# Minibinder mutations against the archaeal twitching motility protein PilT

Target, PilT: MLVTMPKVALDTNFLLLPFQLRVDIEEQLEELLPGADIYVPSSVIRELIGLSHGKMKRDAKLALELAKRYKVVKTEAGGDEALVELAEKDYVIATNDKLLKEKIRKMGKAVIFLRQEKLLNISGYGGI

Starting binder, 74 residues: EKEIGELTEEERQEQIAEARKMMKRYRRHIRKVLRKLAKAKDGDTRALLQKRLRLYLYWYNNIRNQEAALLAAG

All structures and effects on binding described here were computed predictions, and none was measured.

## 1. Candidate p.Glu3Leu

The starting binder served as the template, the best design so far against which a candidate was compared. Its Glu3, in the N-terminal loop, had no stable contact with the target. With leucine there, the predicted grip was about as tight as before, and the mutation was not kept. Leu3 only grazed target Met1, probably burying too little surface to matter.

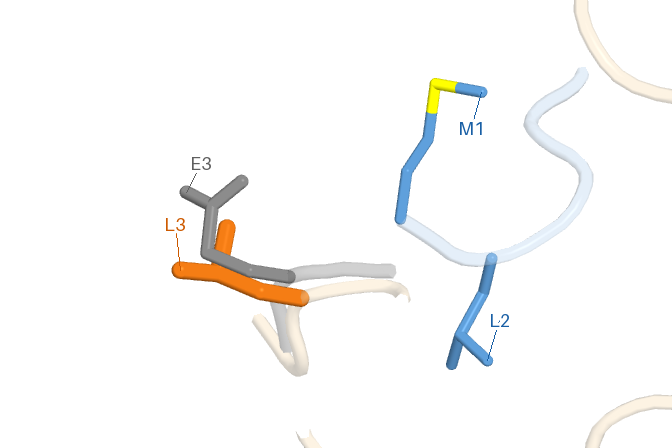
Close-up of p.Glu3Leu near target Met1 and Leu2, with the old side chain in gray, the new one in orange and target residues in blue. Throughout, dashed lines are the polar contacts of just the one model drawn; only those that persist from model to model count as bonds in the text.

## 2. Candidate p.Arg52Lys

Arg52, in the binder's second helix, formed a salt bridge with target Glu31. Lysine appeared to hurt predicted binding and was rejected. Lys52 kept the bridge and lay against Glu31, while binder Gln66 lost a hydrogen bond to target Thr4. These contacts did not clearly explain the decline, but positive charge alone was evidently insufficient to replace arginine.

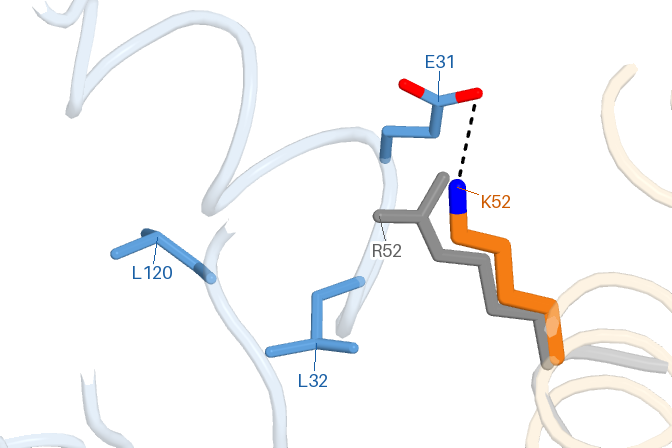
Close-up of p.Arg52Lys with target Glu31, Leu32 and Leu120.

## 3. Candidate p.Gln66Ala

Gln66, late in the second helix, touched target Val3 and hydrogen-bonded to the side chain and backbone of target Thr4. The alanine candidate performed like the template in the prediction and was set aside. Ala66 retained only the Val3 contact. The hydrogen bonds probably contributed little, as is common where water can satisfy the same groups.

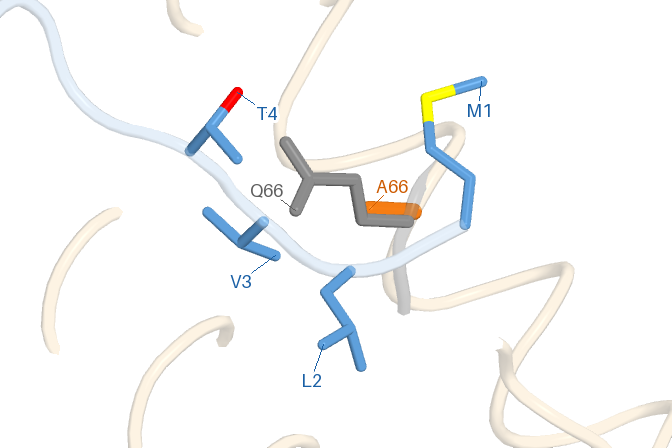
Close-up of p.Gln66Ala with target Met1, Leu2, Val3 and Thr4.

## 4. Candidate p.Tyr56Leu

Tyr56, in the second helix, rested against target Glu31 and Pro34 and hydrogen-bonded to the Glu31 backbone. With leucine, predicted binding rose, and this candidate became the template.

Leu56 touched only Pro34, but its binder neighbor Leu55 gained contacts with target Leu32 and Leu33. The smaller side chain may have let the helix settle against this nonpolar patch, more than repaying the lost hydrogen bond.

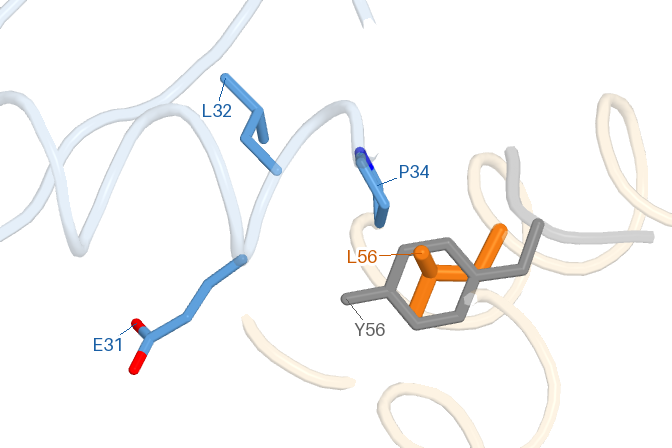
Close-up of p.Tyr56Leu with target Glu31, Leu32 and Pro34.

## 5. Candidate p.Lys51His

Lys51, in the second helix, contacted target Ile122 and Ile128 and hydrogen-bonded to the Ile122 backbone. Histidine left the modelled grip essentially unchanged and was not adopted. His51 stayed against Ile128 and formed hydrogen bonds with target Asn121 and the backbones of Ile122 and Ile128. The added bonds may simply have offset the lost packing against Ile122.

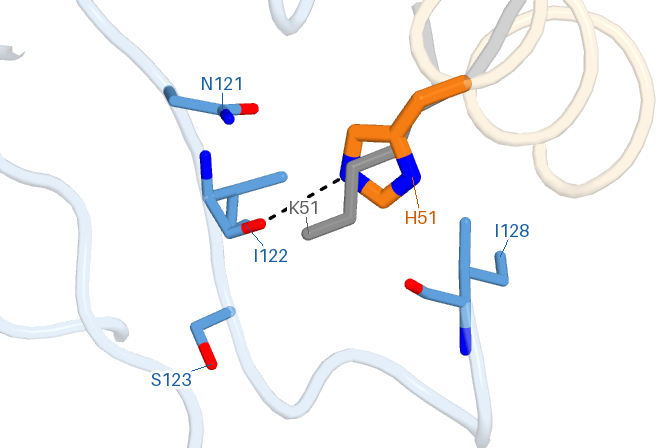
Close-up of p.Lys51His with target Asn121, Ile122, Ser123 and Ile128.

## 6. Candidate p.Leu7Met

Leu7, in the binder's N-terminal loop, made marginal contact with target Met1. Methionine seemed not to matter for predicted binding, so leucine stayed. Met7 brushed target Met1 and Leu2, and binder Glu18 came to rest against target Val3. Glancing contacts between two probably mobile chain ends would be expected to add little.

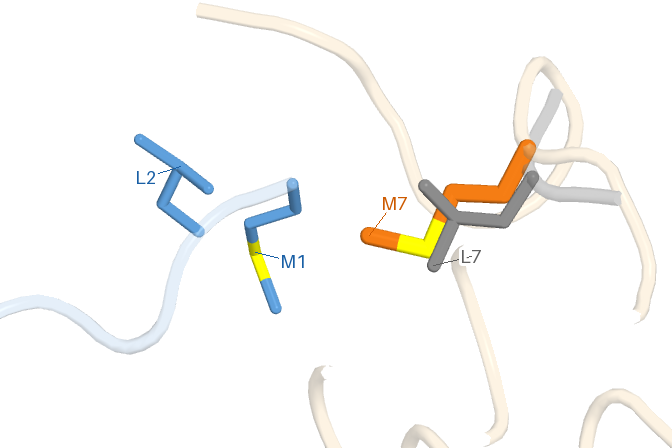
Close-up of p.Leu7Met with target Met1 and Leu2.

## 7. Candidate p.Glu18Leu/p.Arg52Tyr

Glu18, in the binder's first helix, lightly touched target Val3. Arg52 formed its salt bridge with target Glu31 and, in this template, a hydrogen bond to the backbone of target Leu120. The double mutant was computed to perform on a par with the template and was not retained.

Leu18 leaned against Val3, while Tyr52 covered target Glu31 and Leu32 and preserved the Leu120 bond. The salt bridge was therefore dispensable in this combination. Since lysine had fared worse despite its charge, a broad, flat hydrogen-bonding group may suit position 52, although Leu18 could have masked a cost.

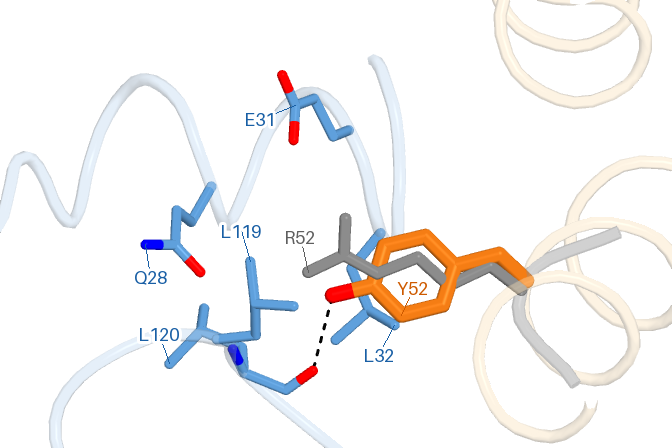
Close-up of p.Arg52Tyr with target Gln28, Glu31, Leu32, Leu119 and Leu120.

## 8. Candidate p.Ile4Glu/p.Tyr26Glu

Ile4, in the binder's N-terminal loop, only skimmed target Met1. Tyr26, in the first helix, lay against target Met5 and Pro34 and hydrogen-bonded to the Pro34 backbone. With both replaced by glutamate, predicted binding dropped sharply, and the pair was rejected.

Glu4 had no persistent target contact, and a backbone hydrogen bond between binder Lys2 and target Met1 disappeared. Glu26 still touched Pro34 but lost the hydrogen bond and the Met5 contact. Exchanging an aromatic ring for a charge beside nonpolar residues was the likelier cause, though neither mutation was tested alone.

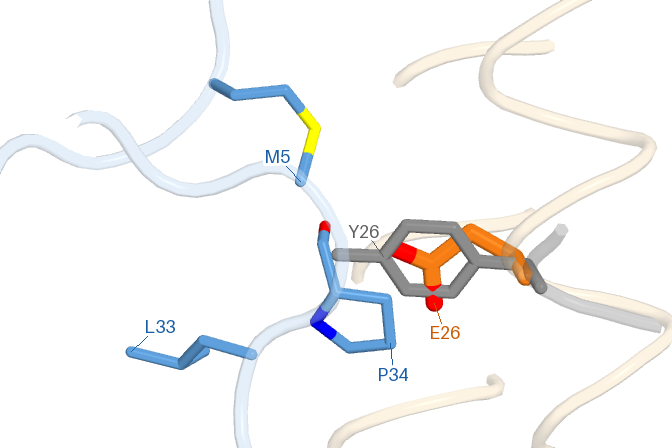
Close-up of p.Tyr26Glu with target Met5, Leu33 and Pro34.

## 9. Candidate p.Trp59Phe/p.Ile63Phe

In the second helix, Trp59 contacted target Met5, Pro6 and Tyr125 and hydrogen-bonded to Tyr125. Ile63, one turn along, touched Met5. The double mutant had a tighter predicted grip and became the template, carrying Leu56 forward.

Phe59 gave up the hydrogen bond but kept the packing and also reached target Leu33. Phe63 spanned target Val3 and Met5. Farther away, binder Asp44 gained a hydrogen bond to target Gln116 and binder Leu48 met target Arg115, while binder Lys2 and Gln15 lost backbone bonds to the target's N-terminus. A smaller ring beside an enlarged neighbor may have fitted this hydrophobic surface better, but the gain could not be assigned to either mutation.

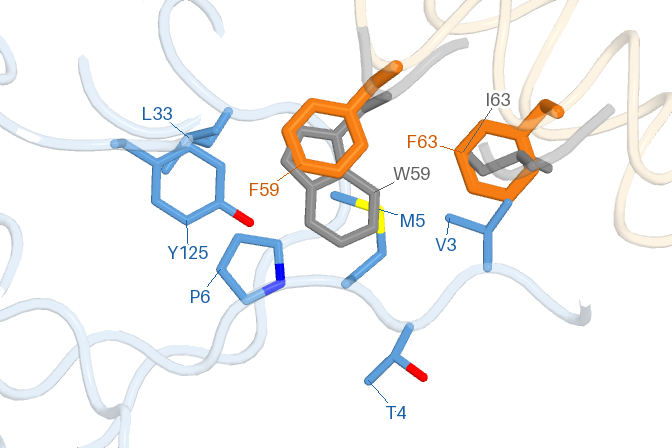
Close-up of p.Trp59Phe/p.Ile63Phe with target Val3, Thr4, Met5, Pro6, Leu33 and Tyr125.

## 10. Candidate p.Lys51His

In the updated template, binder Lys51 touched target Ile128 and hydrogen-bonded to the backbone of target Ile122. Histidine again seemed to make no difference to predicted binding and was not kept. His51 remained against Ile128 and bonded to that residue's backbone instead. Either side chain could apparently supply both packing and a backbone hydrogen bond here.

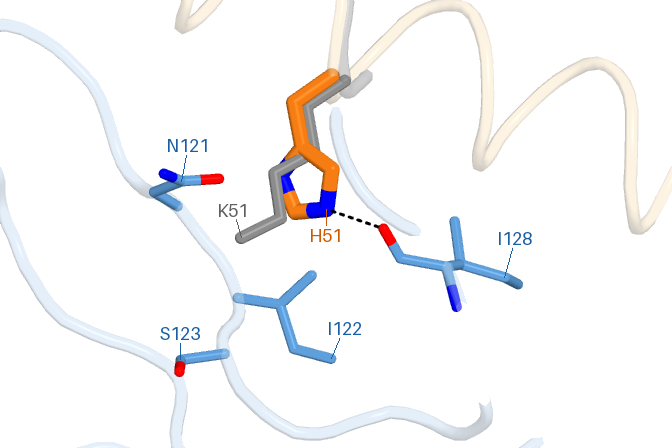
Close-up of p.Lys51His with target Asn121, Ile122, Ser123 and Ile128.

## 11. Candidate p.Arg25Asn/p.Leu56Gln

Arg25, in the first helix, formed a salt bridge with target Glu30. Both it and binder Leu56 touched target Pro34. This candidate underperformed the template in the prediction and was discarded.

Asn25 made only a hydrogen bond to Glu30, and Gln56 bonded to the backbone of target Glu31. Neither covered Pro34, and binder Leu70 lost contact with target Leu2. Neutral polar groups probably made poor substitutes for a charge pair and nonpolar packing, though each mutation's share was unresolved.

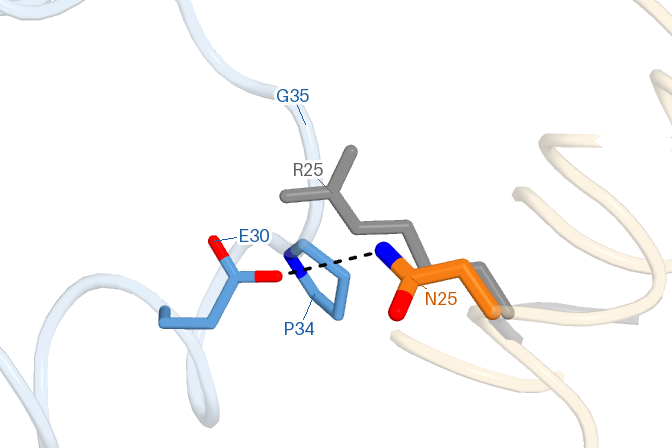
Close-up of p.Arg25Asn with target Glu30, Pro34 and Gly35.

## 12. Candidate p.Asp44Glu

Asp44, early in the second helix, formed a salt bridge with target Arg115 and a hydrogen bond with target Gln116. With glutamate, computed binding stayed level, and the template was unchanged. Glu44 preserved both interactions and lay against Gln116, suggesting that either acid could serve. Binder Met22 and Leu70 lost their respective contacts with target Met5 and Leu2 without evident net cost.

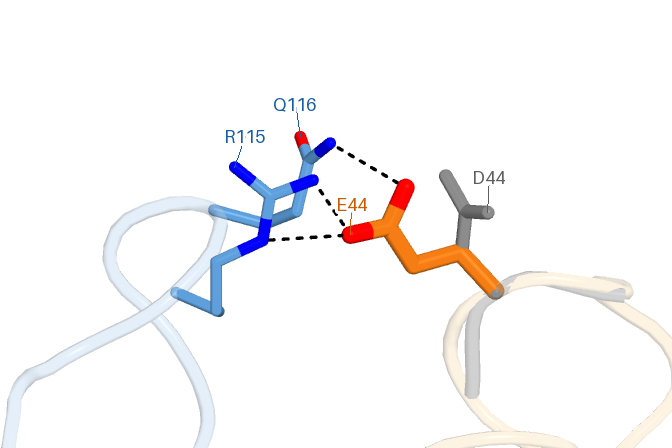
Close-up of p.Asp44Glu with target Arg115 and Gln116.

## 13. Candidate p.Leu48Tyr

Leu48, in the second helix, sat against Arg115, Leu119 and Asn121 in the target's strands. The tyrosine candidate's predicted grip was neither tighter nor looser, and it was set aside.

Tyr48 kept the Leu119 and Asn121 contacts and hydrogen-bonded to the backbone of target Leu120. However, binder Lys36 lost its salt bridge to target Glu31, and binder Asp44 its bond to target Gln116. The ring seemed to fit, with gains and losses roughly cancelling.

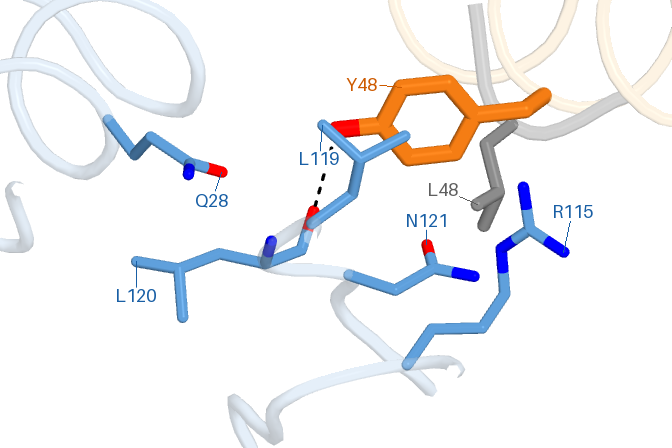
Close-up of p.Leu48Tyr with target Gln28, Arg115, Leu119, Leu120 and Asn121.

## 14. Candidate p.Arg28Asn/p.Lys36Arg

In the first helix, Arg28 grazed target Glu30 and Lys36 formed a salt bridge with target Glu31. The pair of mutations appeared neutral for predicted binding and was not adopted. Asn28 had no lasting target contact, while Arg36 maintained the bridge. Position 28 was probably peripheral, and either basic residue seemed adequate at position 36.

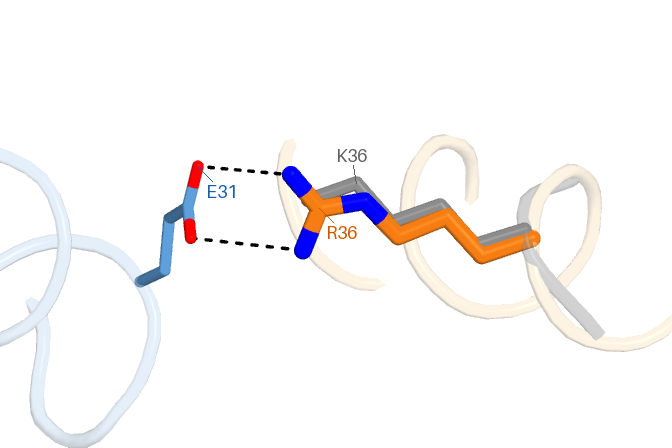
Close-up of p.Lys36Arg with target Glu31.

## 15. Candidate p.Met22Gln

Met22, in the first helix, rested against target Met5. The glutamine candidate was predicted to fall short of the template and was rejected.

Gln22 left Met5 and only brushed target Pro34, and the contact between binder Leu70 and target Leu2 was lost. Both losses had been tolerated with p.Asp44Glu, so they did not fully explain the result. Placing a polar amide at the edge of a hydrophobic cluster may have carried its own penalty.

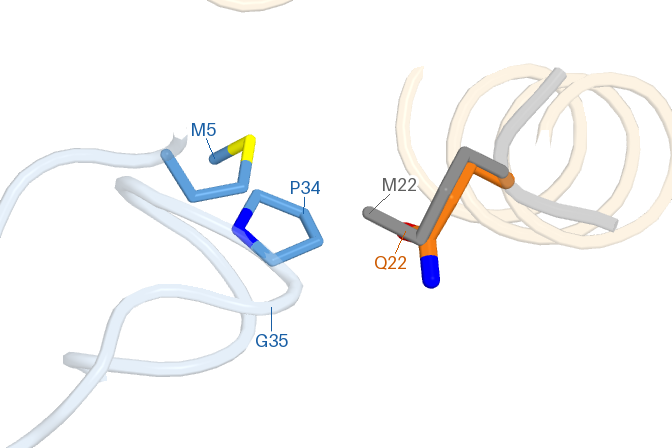
Close-up of p.Met22Gln with target Met5, Pro34 and Gly35.

## 16. Candidate p.Leu70Phe

Leu70, near the end of the second helix, contacted target Leu2. With phenylalanine, modelled binding fell, so leucine was retained.

Phe70 lay against target Val3 instead, and binder Gln15 and Glu18 also gained contacts there. Meanwhile, binder Phe59 lost target Met5, binder Asn62 lost Val3 and binder Gln66 lost Leu2. The bulkier ring probably displaced the target's N-terminal segment from its position along the second helix.

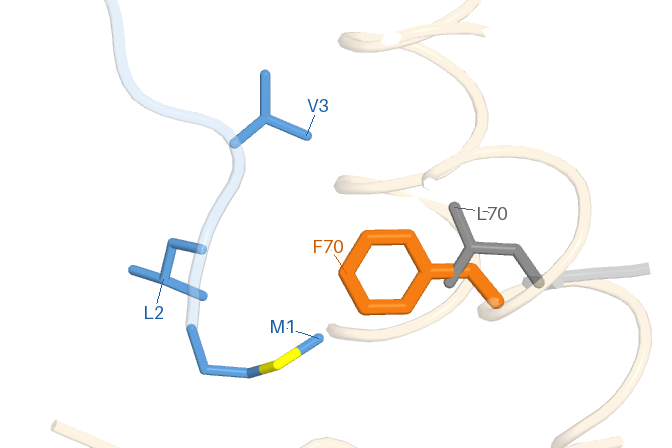
Close-up of p.Leu70Phe with target Met1, Leu2 and Val3.

## 17. Candidate p.Tyr58Phe

Tyr58, in the second helix, leaned against Ile128 at the target's C-terminus. Removing its hydroxyl left the predicted grip much as it was, and the mutation was not carried forward. Phe58 made the same contact, suggesting that the ring accounted for whatever this position contributed.

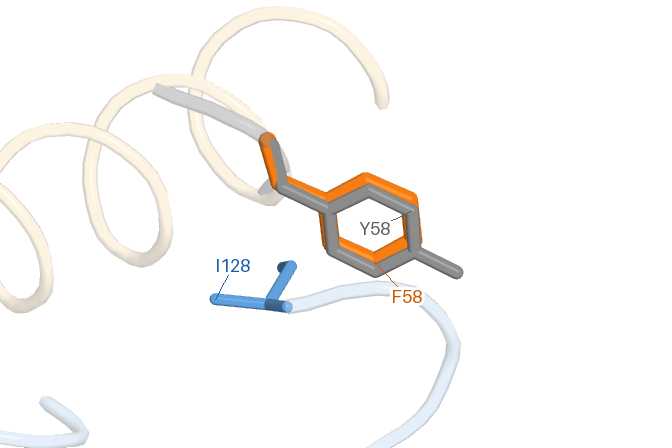
Close-up of p.Tyr58Phe with target Ile128.

## 18. Candidate p.Arg25His

Binder Arg25 paired its charge with target Glu30 and lay alongside target Pro34. Histidine seemed to weaken predicted binding and was rejected.

His25 kept the Pro34 contact but made only a hydrogen bond to Glu30, and binder Leu70 again lost target Leu2. Like asparagine in candidate 11, histidine is shorter than arginine and mostly uncharged at neutral pH. Both results were consistent with a need for a long, positive side chain opposite Glu30.

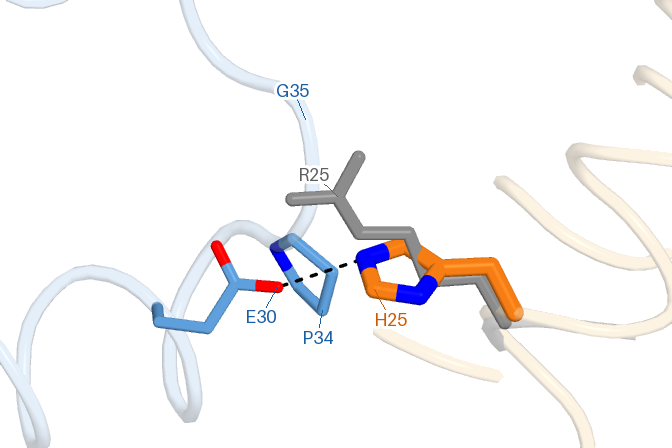
Close-up of p.Arg25His with target Glu30, Pro34 and Gly35.

## 19. Candidate p.Leu48Ala/p.Phe63Leu

In the second helix, Leu48 contacted target Arg115, Leu119 and Asn121, and Phe63 covered target Val3 and Met5. The double mutant was computed to underperform the template and was discarded.

Ala48 scarcely reached Leu119 and Asn121, and Leu63 kept Val3 but lost Met5. Binder Met22 and Arg52 picked up contacts with target Gly35 and Leu119, respectively, while binder Leu70 lost target Leu2. Shrinking both side chains probably left the interface underpacked, though either mutation could have dominated.

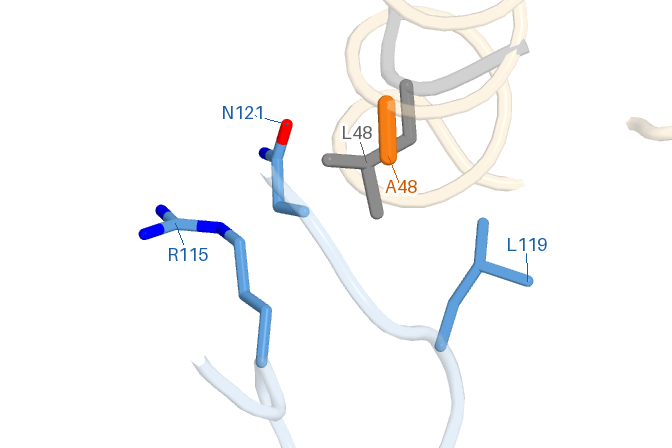
Close-up of p.Leu48Ala with target Arg115, Leu119 and Asn121.

## Final design and what the predictions favored

Candidate 9 was the best design overall, differing from the start by p.Tyr56Leu/p.Trp59Phe/p.Ile63Phe. It was predicted to bind better than the starting design, and its interface was modelled with confidence.

Final binder: EKEIGELTEEERQEQIAEARKMMKRYRRHIRKVLRKLAKAKDGDTRALLQKRLRLLLYFYNNFRNQEAALLAAG

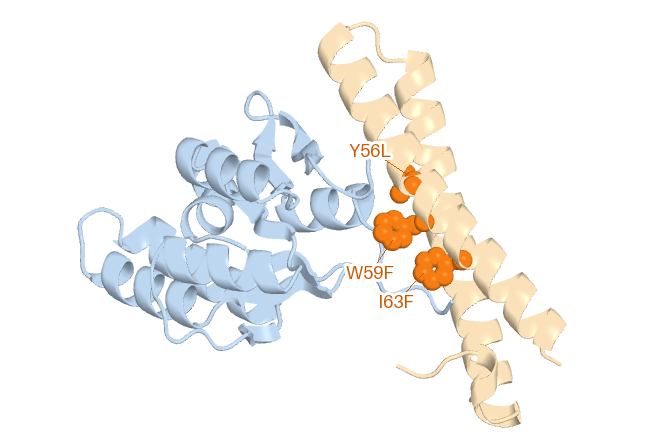
The final complex, with the target in pale blue, the binder in pale orange and the side chains that differ from the start as orange spheres.

The predictions favored close nonpolar packing over the target surface formed by Val3, Met5, Pro6, Leu32, Leu33, Pro34 and Tyr125. Binder Leu55, Leu56, Phe59 and Phe63 supplied it, supported by Met22 and Tyr26. Fit appeared to matter more than size or hydrogen bonding, since both improvements replaced a large hydrogen-bonding aromatic with a smaller nonpolar residue.

Around this core, the predictions favored binder Arg25 opposite target Glu30. At binder position 52, facing target Glu31, arginine was preferred to lysine, and tyrosine was tolerated alongside Leu18. Other binder positions allowed alternatives: lysine or arginine at 36, either acid at 44, leucine or tyrosine at 48, lysine or histidine at 51, either tyrosine or phenylalanine at 58, and glutamine or alanine at 66.

The predictions argued against glutamine at binder position 22, shorter neutral residues at 25, phenylalanine at 70 and shrinking 48 and 63 together. On evidence from double mutants only, they also discouraged glutamine at 56 and, most strongly, glutamate at 26, both of which faced target Pro34.